Researcher: The target is a DUF1330 domain-containing protein from Alphaproteobacteria. Its site is a stretch of loop with a short helical turn, and the binder is an antibody Fv.

Target: MTRFTDTNREQFEQFKSLDRNSPINMINLVQFHDVAQYPAEHPLAADALTGAQAYKNYGAASGPIMQRVGGKIIWRGDFDLTLIGDASEVWDAMFIVQYPTAAAFLEMVTNPEYQRAVVHRQAAVLNSRLIRSRPLEVSETFE

Starting design: VH: EVQLVESGGGLVQPKGSLKLSCAASGFTFSDYAMNWVRQAPGKGLEWVARIKYKSNSYVTYYADSVKDRFTISRDDSQSMLYLQMNNLKTEDTAMYYCVRGGFAYWGQGTSVTVSS VL: DIQMTQSPASLSASVGETVTITCRASGNIKNRLAWFQQKQGKSPQLLVYNANKLADGVPSRFSGSGSGTQYSLKINSLQPEDFGSYYCQHFSPSSVTFGGGTKLEIK

Computed backbone of the complex, before any changes:
Amino acid sequence: MTRFTDTNREQFEQFKSLDRNSPINMINLVQFHDVAQYPAEHPLAADALTGAQAYKNYGAASGPIMQRVGGKIIWRGDFDLTLIGDASEVWDAMFIVQYPTAAAFLEMVTNPEYQRAVVHRQAAVLNSRLIRSRPLEVSETFE
Amino acid sequence: EVQLVESGGGLVQPKGSLKLSCAASGFTFSDYAMNWVRQAPGKGLEWVARIKYKSNSYVTYYADSVKDRFTISRDDSQSMLYLQMNNLKTEDTAMYYCVRGGFAYWGQGTSVTVSS
Amino acid sequence: DIQMTQSPASLSASVGETVTITCRASGNIKNRLAWFQQKQGKSPQLLVYNANKLADGVPSRFSGSGSGTQYSLKINSLQPEDFGSYYCQHFSPSSVTFGGGTKLEIK
Repeated sequence: MTRFTDTNREQFEQFKSLDRNSPINMINLVQFHDVAQYPAEHPLAADALTGAQAYKNYGAASGPIMQRVGGKIIWRGDFDLTLIGDASEVWDAMFIVQYPTAAAFLEMVTNPEYQRAVVHRQAAVLNSRLIRSRPLEVSETFE
Repeated sequence: EVQLVESGGGLVQPKGSLKLSCAASGFTFSDYAMNWVRQAPGKGLEWVARIKYKSNSYVTYYADSVKDRFTISRDDSQSMLYLQMNNLKTEDTAMYYCVRGGFAYWGQGTSVTVSS
Repeated sequence: DIQMTQSPASLSASVGETVTITCRASGNIKNRLAWFQQKQGKSPQLLVYNANKLADGVPSRFSGSGSGTQYSLKINSLQPEDFGSYYCQHFSPSSVTFGGGTKLEIK
């Protein structure tokens, strides 16, 4: 199974080329390492943290930055089962962050303070999906 | 450049005491857990002790072989790590290394010989 | 407490050969394992961390592998500078354990 932990240059350029002035919902699916994969030079490398603990460190470090740009968690789920898909795809965290604009998301991820926080995410994440969507009104059918 | 320089080794009699020091430079010392590791002549590596940093309340851990005899401590304002060794035994004879938390950086060691 | 059994205790090999050193843990250590090289009269140097990640500056002929209770260090195409002692290491929140070591000698 192909695993994805970070953005690549091509997809990040595509993200920047889309509309920047409208709200976005960023869909997050995250699977943690059992043991956090901090680089040997990192202060926490010897602490034997779990991936979950490292992701909590990422949340603590990045959360103020996310809130400053107007990001809000609008949905959270606790993973039960992949009913349709690759059976090996399991998730430890599932949530959606709404940003007031795509520019707000870009402001957050390009912030040097955020770049320092992302080391915790890199140590925590075994596999992930990060999907940009445009918010729609809730409806009774899929129309 | 990360540097760790041990000092304070020497010859000491059994049941004696000795205090080792390690001067750290080239990194933010207060952010890192620190360790002592020793190696008896011709033998393998043995971890001795670890001390955490301020946000973890400077918690300490010891190998069973040195527990209650050795005390690890640190002075973040001077970037110094210490090992107070009491009630020394001949089996404590070793090269003692100062080691930064992730074990990527080791000092050159200071030699301790416990002999009558 | 986790015990680490490293094998072999000594190994003779020629330049250009490929060698493998193993560590067995008494329980699942979840890749909390490192490999060190120590040349005679020198401090240990980190080779591999997190079971399979090379430390900075370590040649690609070194590789770590394994999971659970069994781990290996492989050295492809031995060079003269690779002879010395090798140690595996497990760490937990409260303790650190080294394997007994492997002395790699020139044949």

Modeller: The site spans target D34 to A48, with the helix at A45 to D47. Numbering runs sequentially along each chain, not by an antibody scheme. All structures and outcomes here are computed, and none is measured. Each step modifies the template, the best design so far.

Researcher: What does light K30R do, in CDR-L1?

Modeller: It is predicted to be harmless but no help, so the template stays. Lysine only grazes target D34 and V35, while arginine forms a salt bridge with D34. Such a bridge may gain little over contact with water.

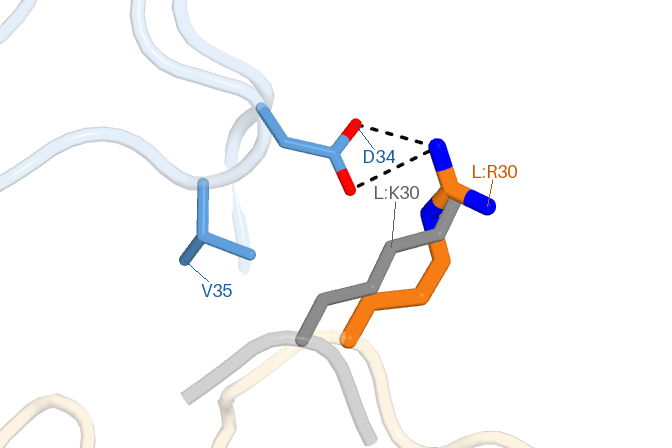
Light K30R near target D34 and V35, with the old side chain gray, the new one orange and target residues blue. Dashes in these pictures mark polar contacts in a single prediction; the text follows the consensus of the predictions, so the two can differ.

Researcher: And heavy A104P, in CDR-H3?

Modeller: That is expected to be a weaker binder and is dropped. Alanine brushes target A40. With proline the complex cannot be placed reliably, so any distortion of the loop backbone is conjecture.

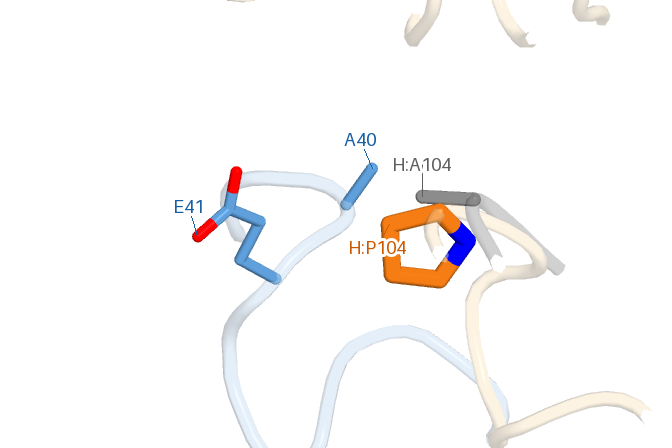
Heavy A104P beside target A40 and E41.

Researcher: What about heavy G101S, in the same loop?

Modeller: Predicted binding is about the same, and glycine stays. It has marginal contact with target A46. Serine also skims A40, P43 and D47, but engages none firmly.

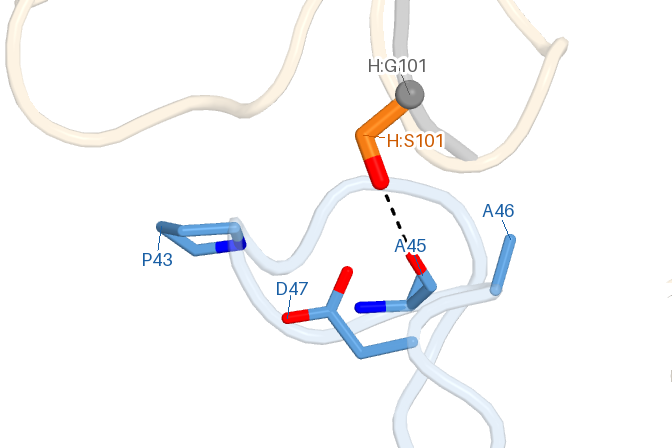
Heavy G101S with target P43, A45, A46 and D47.

Researcher: How does light F91L fare, in CDR-L3?

Modeller: The mutation is predicted to be harmful and is not kept. Phenylalanine lies against target A46 and A48. Leucine may cover these small residues less well than a flat ring, though there is no dependable structure to show it.

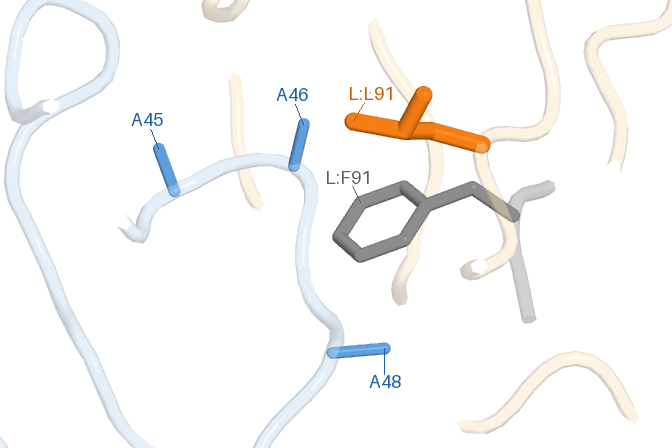
Light F91L near target A45, A46 and A48.

Researcher: And heavy G101I?

Modeller: A weaker binder is expected, so glycine again remains. Its faint contact with target A46 gives way to an uncertain binding arrangement. Since serine is tolerated, the position may have room for only a small side chain.

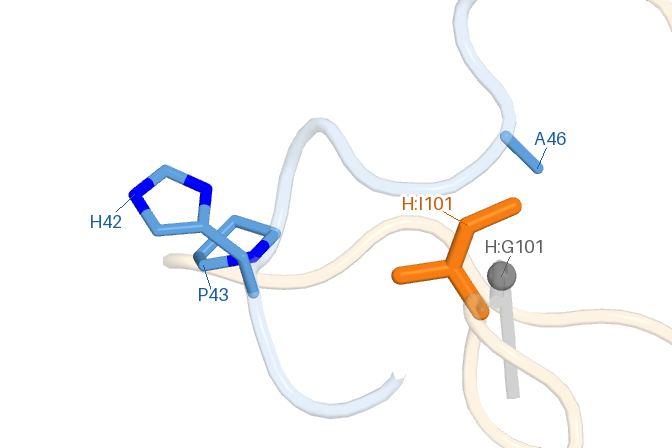
Heavy G101I with target H42, P43 and A46.

Researcher: What happens with light Y49W, in the framework?

Modeller: It is predicted to be harmful, and the template is unchanged. Tyrosine rests on target P39 and A40. The larger indole may not fit there, but this variant's placement is too uncertain to tell.

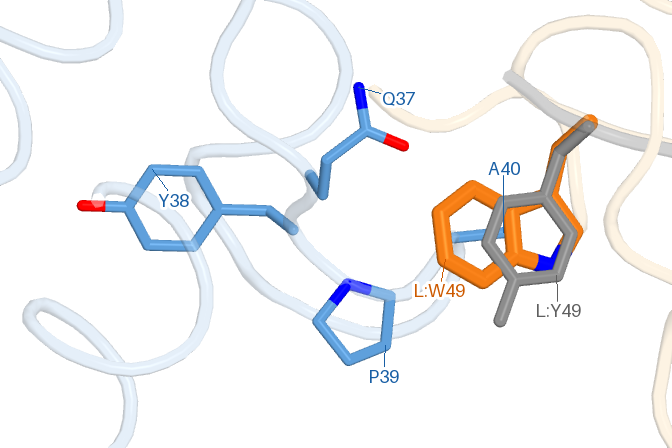
Light Y49W alongside target Q37 to A40.

Researcher: What about light N50L, in CDR-L2?

Modeller: This is expected to be a much stronger binder and becomes the template. Asparagine lies against target Q37 and hydrogen-bonds to it and to the Y38 backbone. Leucine keeps only the packing with Q37. Perhaps those bonds do not repay the cost of stripping water from asparagine, while leucine suits the nonpolar stem of the glutamine.

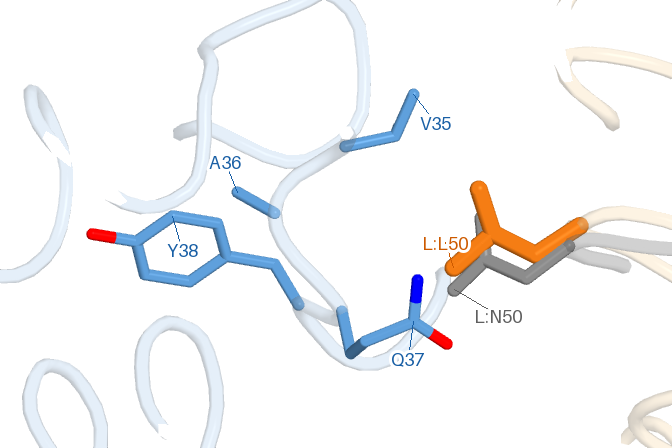
Light N50L alongside target V35 to Y38.

Researcher: On that template, what does heavy A33S do in CDR-H1?

Modeller: It is predicted to be neutral and is not carried forward. Alanine just reaches target D47, and serine just reaches A46, with no hydrogen bond to the target from its hydroxyl.

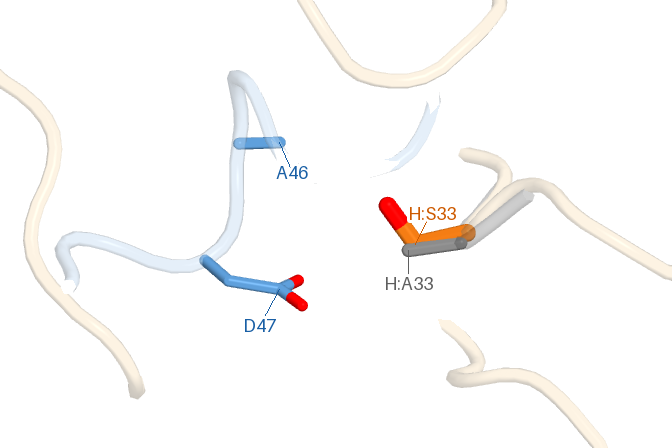
Heavy A33S near target A46 and D47.

Researcher: And light R32I, in CDR-L1?

Modeller: That step is predicted to be helpful and enters the template. Arginine contacts target V35 and A48 and hydrogen-bonds to the A48 backbone. Isoleucine retains only V35, and light K30 now settles against that valine too. Closer nonpolar packing around V35 plausibly outweighs the lost bond.

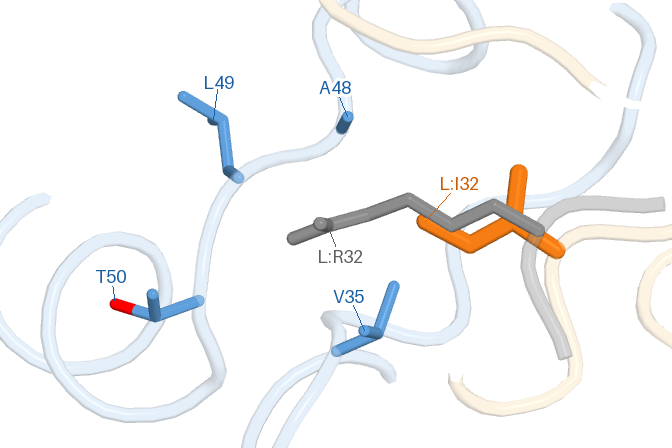
Light R32I with target V35, A48, L49 and T50.

Researcher: How about heavy Y32T, in CDR-H1?

Modeller: A much weaker binder is expected, so tyrosine stays. It hydrogen-bonds to the backbone of target E41 and covers H42 and P43, whereas the shorter threonine holds only P43. Heavy R50 gains a hydrogen bond to the target A46 backbone and light F91 gains contact with target A45, apparently without making up the loss.

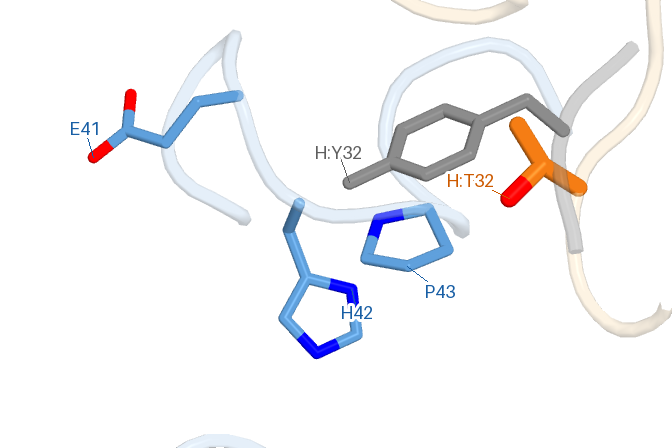
Heavy Y32T beside target E41, H42 and P43.

Researcher: What comes of heavy G102A + light K30R, in CDR-H3 and CDR-L1?

Modeller: The pair is predicted to be helpful, and both join the template. Glycine only skirts target A40, A45 and A46, while alanine's methyl nestles against the helical A45 and A46. Arginine keeps lysine's contact with target V35 and adds a salt bridge to D34. Light K30R was neutral alone, which hints that the alanine matters, but that was on an earlier template, so neither can take sole credit.

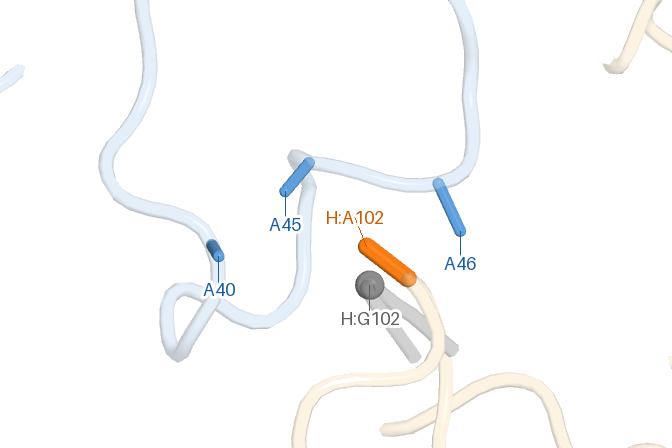
Heavy G102A with target A40, A45 and A46.

Researcher: And heavy D31N, in CDR-H1?

Modeller: It is predicted to be harmless, with no gain, so aspartate remains. Both side chains sit against target P43, suggesting that this contact does not need the charge.

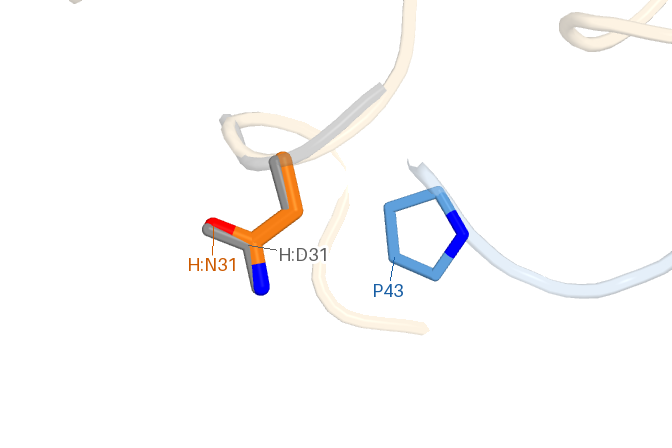
Heavy D31N beside target P43.

Researcher: What does light Y49V do?

Modeller: It is predicted to be very harmful and is discarded. Tyrosine spans target P39 and A40, but valine loses P39 and scarcely reaches A40, although heavy A102 picks up contact with A40. With tryptophan also unfavorable, the position seems to need a ring of about tyrosine's size.

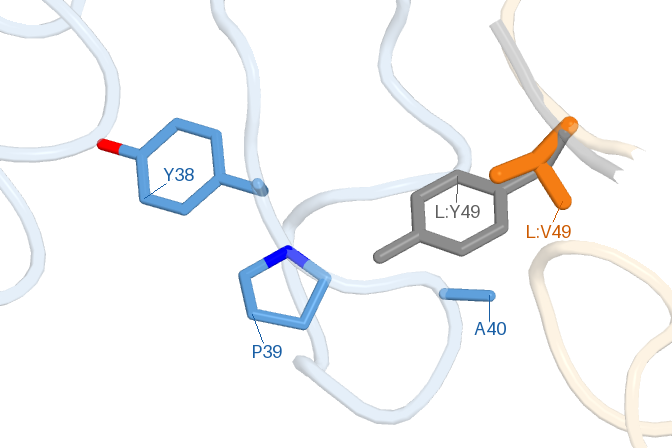
Light Y49V near target Y38, P39 and A40.

Researcher: How does heavy A102F turn out?

Modeller: It is expected to be a far weaker binder, and alanine is retained. Phenylalanine keeps target A45 and A46 and adds A40. However, heavy A104 loses its contact with target A40, and light Y49 loses target P39. The bulky ring probably wedges its neighbors away from the site.

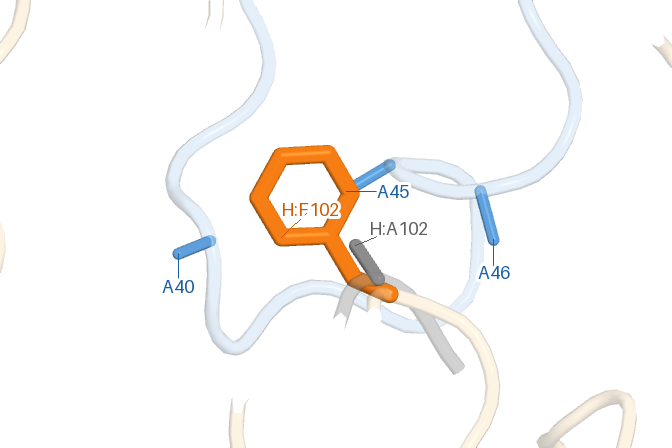
Heavy A102F with target A40, A45 and A46.

Researcher: And heavy D31G + heavy Y32R?

Modeller: Together they are predicted to be very harmful, so the template stands. Glycine gives up most of aspartate's contact with target P43. Arginine preserves tyrosine's bond to the target E41 backbone and its contact with P43, but loses H42. Thinner packing could explain the result, though neither mutation is tested alone.

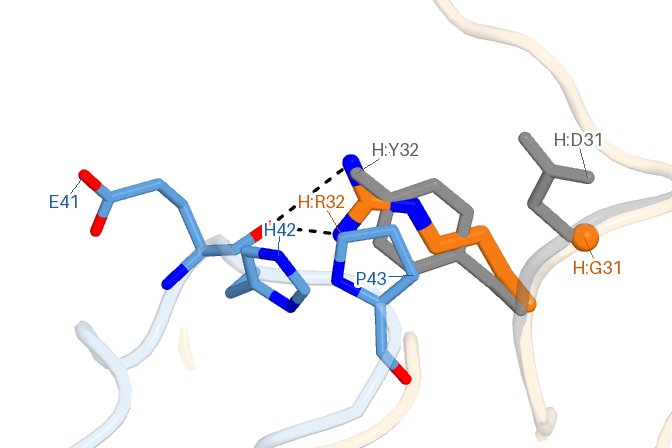
Heavy D31G + heavy Y32R beside target E41, H42 and P43.

Researcher: Which design is best overall?

Modeller: The one carrying heavy G102A + light K30R + light R32I + light N50L. It is expected to be a much stronger binder than the start, and its interface is modelled with moderate confidence.

Final design: VH: EVQLVESGGGLVQPKGSLKLSCAASGFTFSDYAMNWVRQAPGKGLEWVARIKYKSNSYVTYYADSVKDRFTISRDDSQSMLYLQMNNLKTEDTAMYYCVRGAFAYWGQGTSVTVSS VL: DIQMTQSPASLSASVGETVTITCRASGNIRNILAWFQQKQGKSPQLLVYLANKLADGVPSRFSGSGSGTQYSLKINSLQPEDFGSYYCQHFSPSSVTFGGGTKLEIK

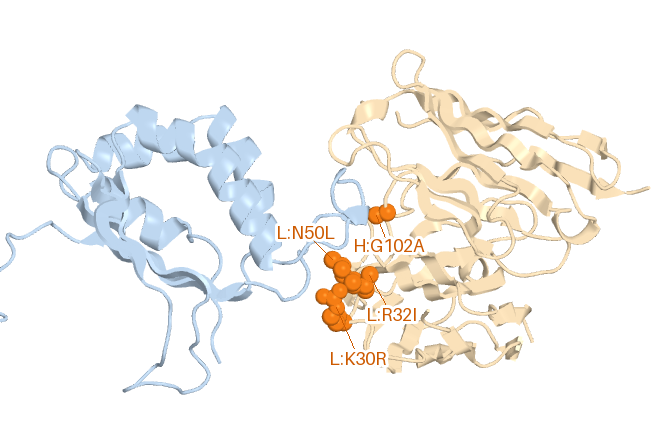
The whole final complex, with the target pale blue, the binder pale orange and side chains that differ from the start as orange spheres.

Researcher: So what does this target want from a binder?

Modeller: The predictions favor close-fitting nonpolar contact along the loop: light I32 on target V35, light L50 on target Q37, and the ring of light Y49 over target P39 and A40. They also favor aromatics at heavy Y32, against target E41 to P43, and at light F91, against target A46. Small residues suit heavy 101 and 102, and the favored combination pairs heavy A102 against the helix with light R30 bridging to target D34.

Polar contacts persist from heavy K52 and Y53 to target D47, and from heavy R100 to the target E41 backbone, though no step tests them. The like-charge approach of light D56 to target E41 is also untested.

The predictions argue against bulk at heavy 101 or 102, proline at heavy 104, a larger or much smaller residue at light 49, and removing the rings at heavy 32 or light 91. Here, a well-sized side chain appears to count for more than an extra polar bond.